Designing a minibinder against a bacterial zinc uptake regulator

The target is a bacterial zinc uptake regulator of the Fur family.

Target sequence: MSTPKELQFIRGEHDHELCISSAMANAEQLCQQRGQRFTTLRRRVFELVWQQHRPIGAYEVLEKLQVDGRAAPPTVYRALDFLLDLGLIHRINSLNAYVGCVHPEYPHDGHFFICESCKAFAELDSPLITKAIEQSAADVDFEVHQHTVEIMGLCPRCRIKICREDT

Starting binder: SELKFLEKIRRLVHDVGYQDPYLLERLKPLLERIAEMAGGEVAELAREIVEEVEEFLEYIEERARR

The two are predicted to dock like this:
Amino acid sequence: MSTPKELQFIRGEHDHELCISSAMANAEQLCQQRGQRFTTLRRRVFELVWQQHRPIGAYEVLEKLQVDGRAAPPTVYRALDFLLDLGLIHRINSLNAYVGCVHPEYPHDGHFFICESCKAFAELDSPLITKAIEQSAADVDFEVHQHTVEIMGLCPRCRIKICREDT
Amino acid sequence: SELKFLEKIRRLVHDVGYQDPYLLERLKPLLERIAEMAGGEVAELAREIVEEVEEFLEYIEERARR
């Protein structure tokens, strides 16, 4: 098992202004390459997802857009679908929430450790997990098109806090 | 309060959205009943949520045809 220093939970709220600028430029380029319009609404939804230091739900995106005076609800979900389909954001299904994709330029499956207590998450890049999934699928002649791995538990900080067994 | 409860339902509707049409279909008649029985801001919020549920159900149908 890796030590805690090898997995970086997103307490590492690194400089998001630089990440947002790069992510926006990559999104504009990808949309142009695919002949897709990166409309003002799609751009604003993308920016809102990236501005959070944590996964954000669709309702919170809608609330923030309504402060801007811009949103009807169906247009928000269509924008989120657009961003998902292009791989510009990921959905964490167990949280019903979204995160930005750092590397939208190549396909990858989302593997996450998610803290049930504080919602901190770490992206898990494990070739062993991918290989095990692919080998298990091959054993039953199943063709894998995509997979998502979301592992719920407690981050190291919350394990210390909650592991006290007094009630 | 009834308003805080409805806001929690609204958040659930939006966060789950088109991922669970069974939840939406079960919630709709309950929200319609609240809109008919309540007054003031509670009824208005319930009606707004019903409209949003209807838009989600319509979007689910649109998406299924793609």

Every structure and every effect on binding described here comes from computation, not from measurement.

Mutant 1. The starting binder, the first incumbent, cannot be placed reliably on the target, so its contacts are unknown. What follows from mutating its His14 to Tyr, in helix 1?

Prediction: The mutation is predicted to be tolerated. Tyr14 lies against target Tyr59 and Leu62, but these contacts bring no clear gain, and it is not kept.

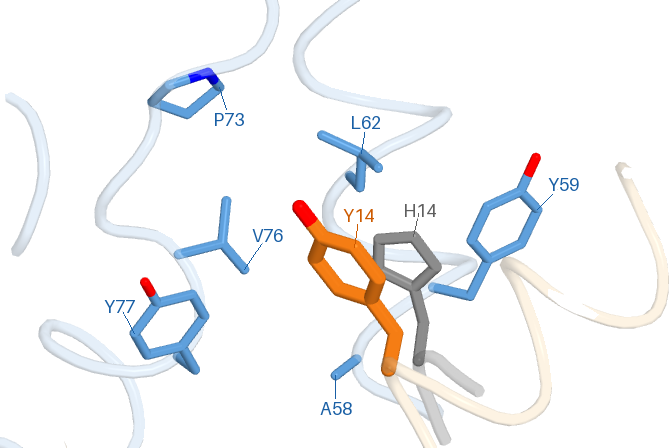
His14 to Tyr, with the old side chain gray, the new one orange, and target residues including Tyr59, Leu62 and Tyr77 blue. In every panel, a dashed line is a polar contact in that particular model; only those that persist from model to model count as bonds in the text.

Mutant 2. How does the starting binder respond to Tyr59 to Glu, in helix 3?

Prediction: It is predicted to bind more weakly. Its placement stays uncertain, so a cost from losing the ring or adding negative charge is only an inference.

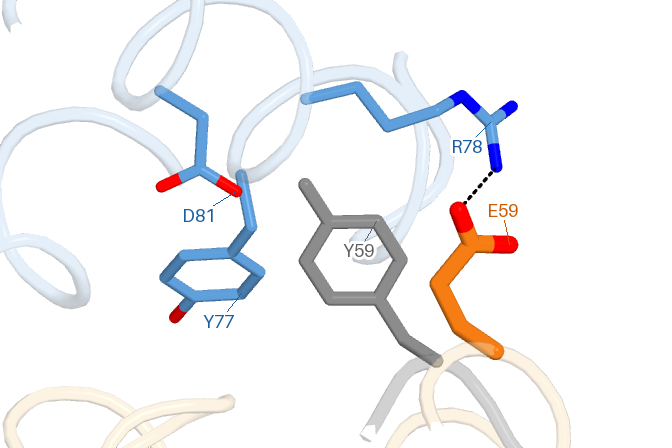
Binder Tyr59 to Glu, with target Tyr77, Arg78 and Asp81.

Mutant 3. What if the starting binder takes Glu7 to Asn in helix 1 and Arg63 to His in helix 3?

Prediction: The pair is predicted to be damaging. Two charged side chains are replaced, but there are no dependable contacts to explain the result.

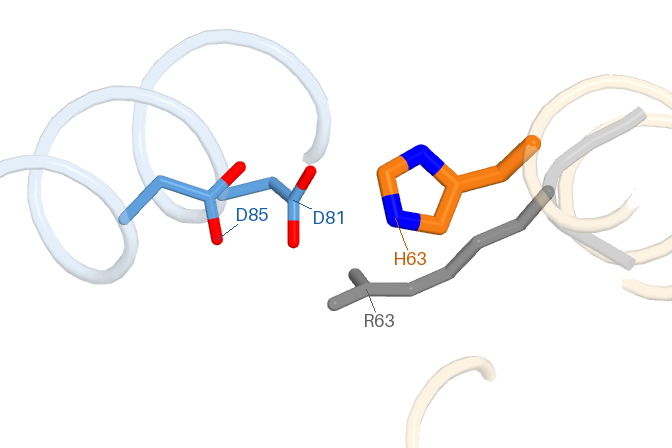
Arg63 to His, with target Asp81 and Asp85.

Mutant 4. What do Val16 to Gln in helix 1 and Glu55 to Gln in helix 3 do to the starting binder?

Prediction: They are predicted to be tolerated. Gln16 touches target Asn96 and Gln55 touches target Pro74, yet the incumbent stays.

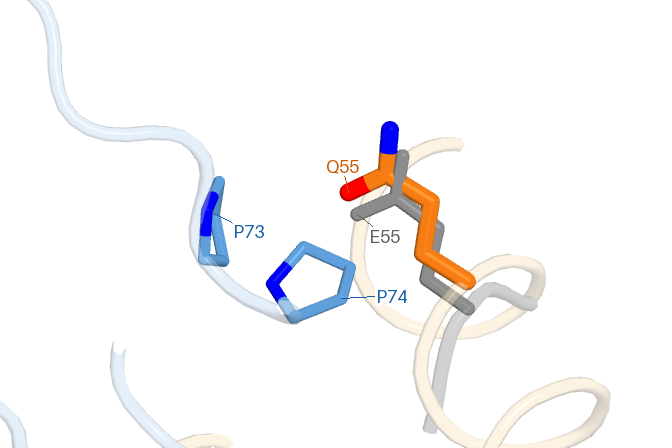
Glu55 to Gln, with target Pro73 and Pro74.

Mutant 5. How does the starting binder fare with Arg10 to Leu in helix 1 and Phe56 to Val in helix 3?

Prediction: Weaker binding is predicted. One mutation removes a charge and the other a ring, but without a trustworthy complex the cause is unclear.

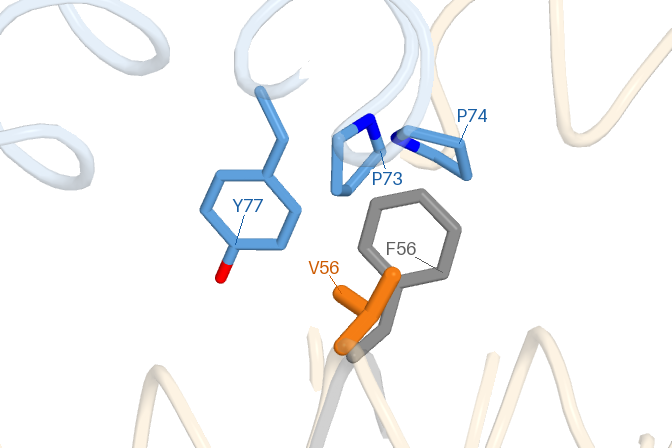
Phe56 to Val, with the old binder laid onto the new pose beside target Pro73, Pro74 and Tyr77.

Mutant 6. What comes of Glu52 to Ser and Tyr59 to Phe, both in the starting binder's helix 3?

Prediction: This mutant is predicted to bind more tightly and becomes the incumbent. It takes a defined position, with Phe59 against target Arg78 and Asp81, while Ser52 makes no lasting contact. The ring may pack better without its hydroxyl, though either mutation could be responsible.

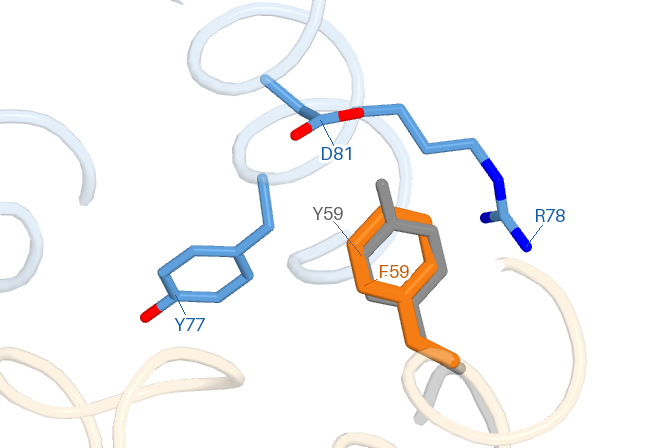
Binder Tyr59 to Phe, with target Tyr77, Arg78 and Asp81.

Mutant 7. The incumbent's His14 rests on target Tyr59 and hydrogen-bonds to target Tyr77, which binder Phe56 also touches. What is the effect of His14 to Asn with Phe56 to Met?

Prediction: The combination is predicted to be severely damaging, and the binder's position becomes uncertain. Removing both rings may weaken the packing against the two tyrosines.

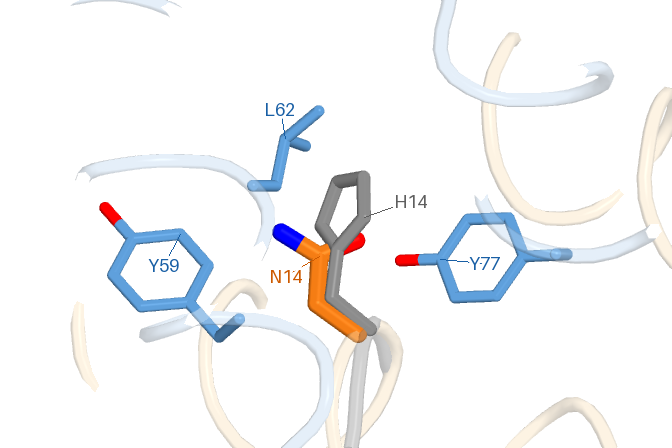
His14 to Asn, laid onto the incumbent's pose, with target Tyr59, Leu62 and Tyr77.

Mutant 8. Binder His14 meets both those tyrosines, and binder Arg63 forms a salt bridge with target Asp81. What about His14 to Trp with Arg63 to Glu?

Prediction: The mutant is predicted to bind far more weakly, with no reliable placement. Glu63 might repel the target's aspartate, or tryptophan might fit poorly; the effects cannot be separated.

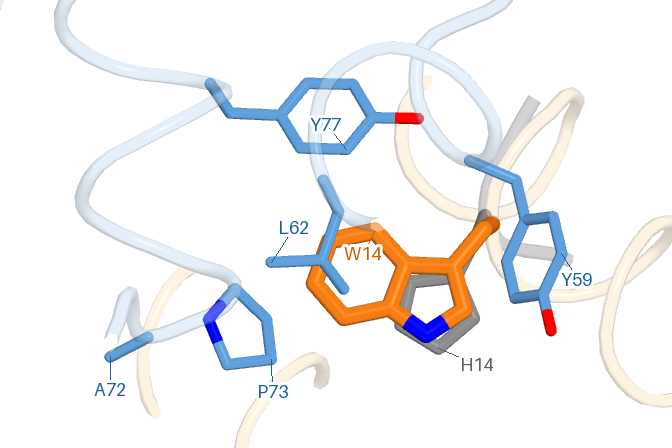
His14 to Trp, with target Tyr59, Leu62, Pro73 and Tyr77.

Mutant 9. Near His14 and its tyrosine contacts, binder Arg10 grazes target Tyr59, and binder Val16 brushes target Arg91 and Asn96. How do Arg10 to Ile, His14 to Val and Val16 to Gln fare together?

Prediction: They are predicted to be highly damaging, leaving no credible complex. Valine cannot make histidine's side-chain hydrogen bond and may be too short to compensate by packing, but the other mutations could matter too.

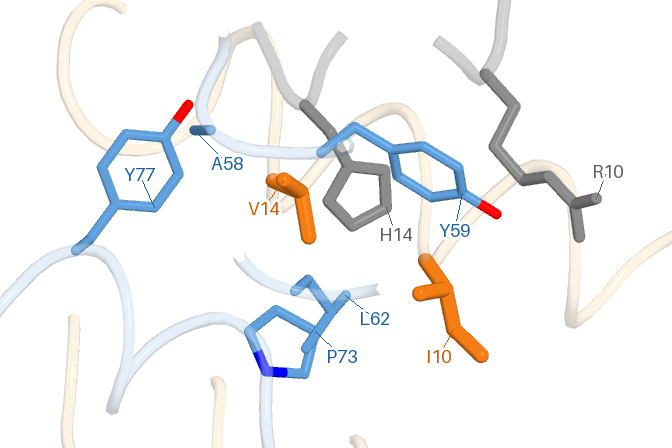
His14 to Val and Arg10 to Ile, with target Ala58, Tyr59, Pro73 and Tyr77.

Mutant 10. Binder Glu62, in helix 3, forms a salt bridge with target Arg78. What does Glu62 to Trp do?

Prediction: This mutation alone is predicted to weaken binding greatly, and the binder loses its defined position. A bulky neutral ring cannot replace the charge pair, which suggests that the bridge helps anchor helix 3.

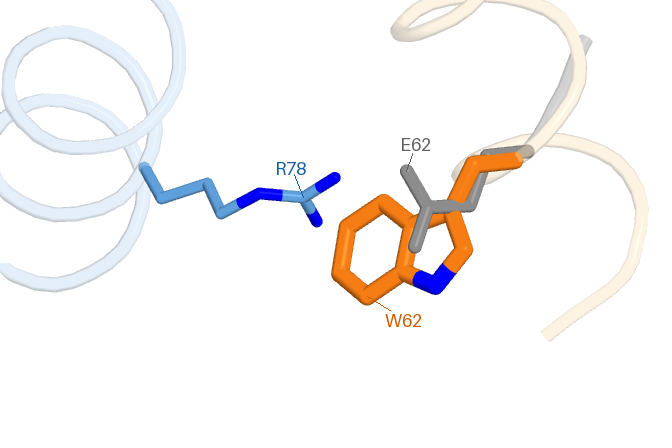
Glu62 to Trp, with target Arg78.

Mutant 11. Binder Asp15, in helix 1, hydrogen-bonds to the backbone of target Ala58 and Tyr59 and has a backbone hydrogen bond to target Arg91. Binder Arg10 and Val16 make only glancing contacts. What results from Arg10 to Trp, Asp15 to Ser and Val16 to Asp?

Prediction: Much weaker binding is predicted, with no settled placement. Aspartate suits the exposed backbone amides at the start of a target helix, so losing Asp15 is a plausible, though unisolated, cause.

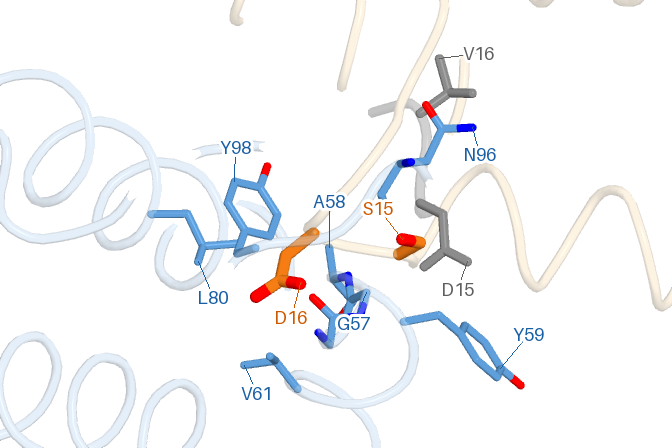
Asp15 to Ser and Val16 to Asp, laid onto the incumbent's pose, with target Gly57, Ala58, Tyr59 and Asn96.

Mutant 12. Binder Asp15 holds that target backbone, while binder Phe59 leans on target Arg78 and Asp81. What happens with Asp15 to His and Phe59 to Tyr?

Prediction: The pair is predicted to be very damaging, and contacts can no longer be assigned. Histidine probably cannot reproduce the carboxylate's hydrogen bonds, and the restored hydroxyl may add to the cost.

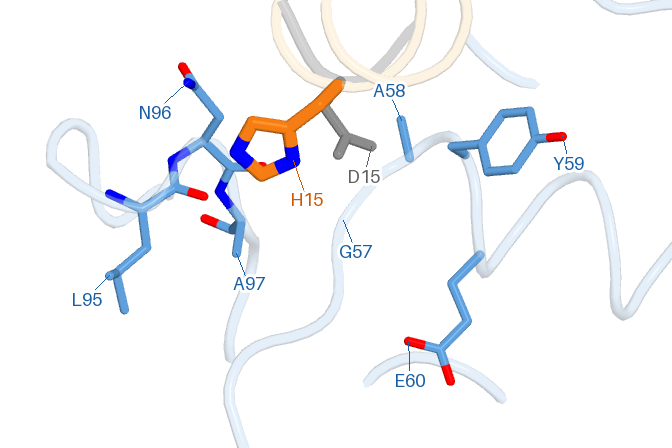
Asp15 to His, laid onto the incumbent's pose, with target Gly57, Ala58, Tyr59 and Asn96.

Mutant 13. Binder Glu55 only skims target Pro74. What does Glu55 to Gln do by itself?

Prediction: It is predicted to be advantageous and joins Ser52 and Phe59 in the incumbent. Gln55 has no persistent target contact, so the contacts do not explain the gain.

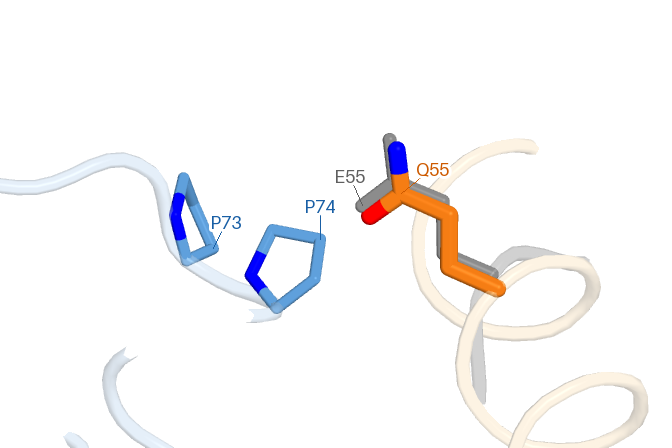
Glu55 to Gln, with target Pro73 and Pro74.

Mutant 14. Binder His14 still meets target Tyr59 and Tyr77. Binder Tyr18, in helix 1, touches target Tyr77 and hydrogen-bonds to target Asp81, and binder Phe56 also rests on Tyr77. What follows from His14 to Ile, Tyr18 to Arg and Phe56 to Val?

Prediction: The mutant is predicted to bind far more tightly, and all three mutations are carried forward. The binder shifts, setting Ile14 against target Ala58, Tyr59 and Pro73 while keeping a backbone hydrogen bond to Tyr77. Arg18 lies along target Tyr77 and forms a salt bridge with Asp81, and Val56 meets target Pro73 and Tyr77. Elsewhere, binder Glu7 and Arg10 engage target Tyr59, and binder Gln55 reaches target Pro74. Binder Asp15 loses its bond to target Arg91, and binder Phe59 and Arg63 stop packing against target Asp81. Better nonpolar fit and the new charge pair probably outweigh those losses, but no single mutation can be credited.

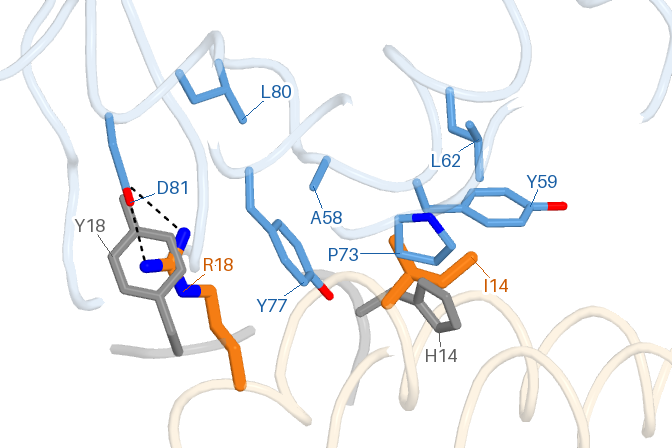
His14 to Ile and Tyr18 to Arg, with target Ala58, Tyr59, Pro73, Tyr77 and Asp81.

Mutant 15. Binder Glu48, in helix 3, has no stable target contact. What does Glu48 to Arg do?

Prediction: The reversal is predicted to be tolerated, probably because Arg48 also stays off the interface. Binder Glu7 gains packing against target Tyr59, and binder Arg10 a salt bridge with target Glu63, but the incumbent stands.

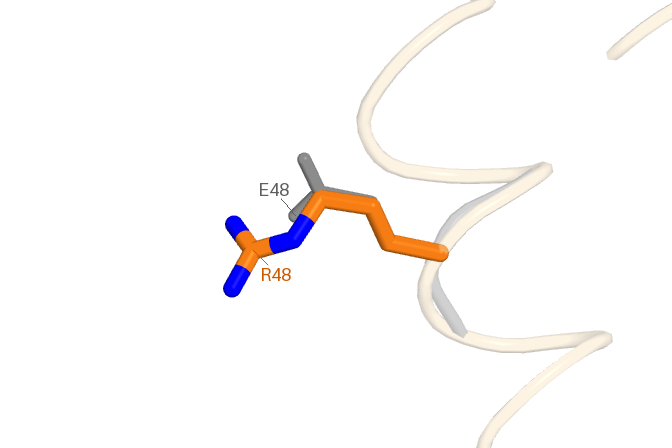
Glu48 to Arg, with no target residue near enough to draw.

Mutant 16. Binder Glu7 hydrogen-bonds to target Tyr59 near the like-charged target Glu63, and binder Phe59 spans target Pro74, Tyr77 and Arg78. How do Glu7 to Gln and Phe59 to Leu fare?

Prediction: Together they are predicted to be strongly damaging. Gln7 makes no lasting contact, Leu59 reaches only target Tyr77, and binder Val56 loses target Pro73. Both the missing hydrogen bond and leucine's smaller surface may contribute.

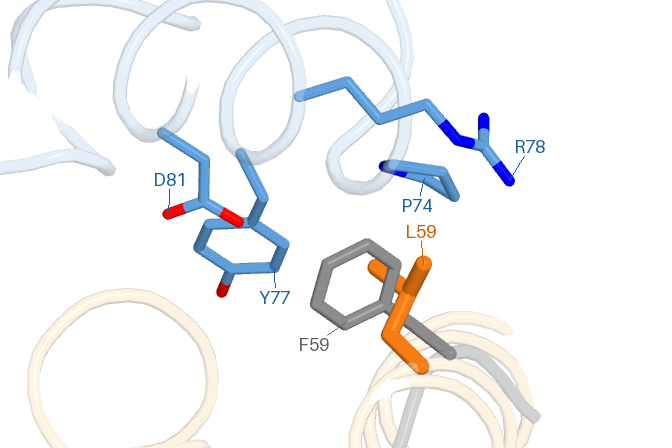
Phe59 to Leu, with target Pro74, Tyr77, Arg78 and Asp81.

Mutant 17. Binder Ile60, in helix 3, does not consistently touch the target. What comes of Ile60 to Ala?

Prediction: Binding is predicted to be essentially unchanged, and the incumbent remains. Ala60 likewise lacks a regular contact, so the interface seems to need little bulk here.

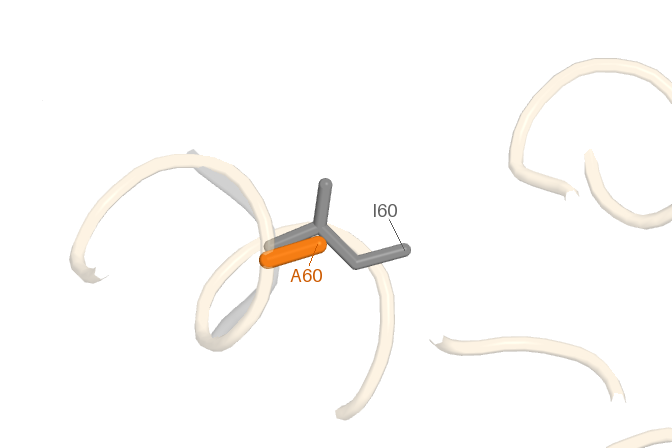
Ile60 to Ala, with no target residue near enough to draw.

The best design is mutant 14, predicted to bind far more tightly than the start. It carries His14 to Ile, Tyr18 to Arg, Glu52 to Ser, Glu55 to Gln, Phe56 to Val and Tyr59 to Phe.

Final binder: SELKFLEKIRRLVIDVGRQDPYLLERLKPLLERIAEMAGGEVAELAREIVESVEQVLEFIEERARR

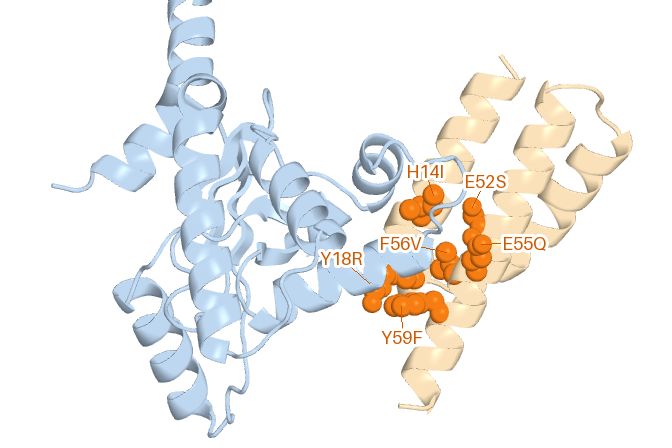
The final complex, with the target pale blue, the binder pale orange and side chains that differ from the start as orange spheres.

The predictions favor a binder that grips this target with helices 1 and 3. On helix 1, they favor nonpolar Ile14 against target Ala58, Tyr59 and Pro73, Asp15 accepting hydrogen bonds from the target backbone, and positive Arg18 beside target Tyr77 and Asp81. Binder Glu7, Arg10 and Arg11 add contacts around target Tyr59.

On helix 3, they favor neutral Gln55, compact Val56 and aromatic Phe59 over the target patch formed by Pro73, Pro74 and Tyr77. Opposite charges complete the interface, pairing binder Glu62 with target Arg78 and binder Arg63 with target Asp81.

The predictions argue against replacing binder Asp15, Glu62 or Arg63, or removing the ring at binder position 59. Most of these preferences come from combined mutations and may depend on their neighbors: Val56 appears both in a mutant predicted to bind more weakly and in the best design.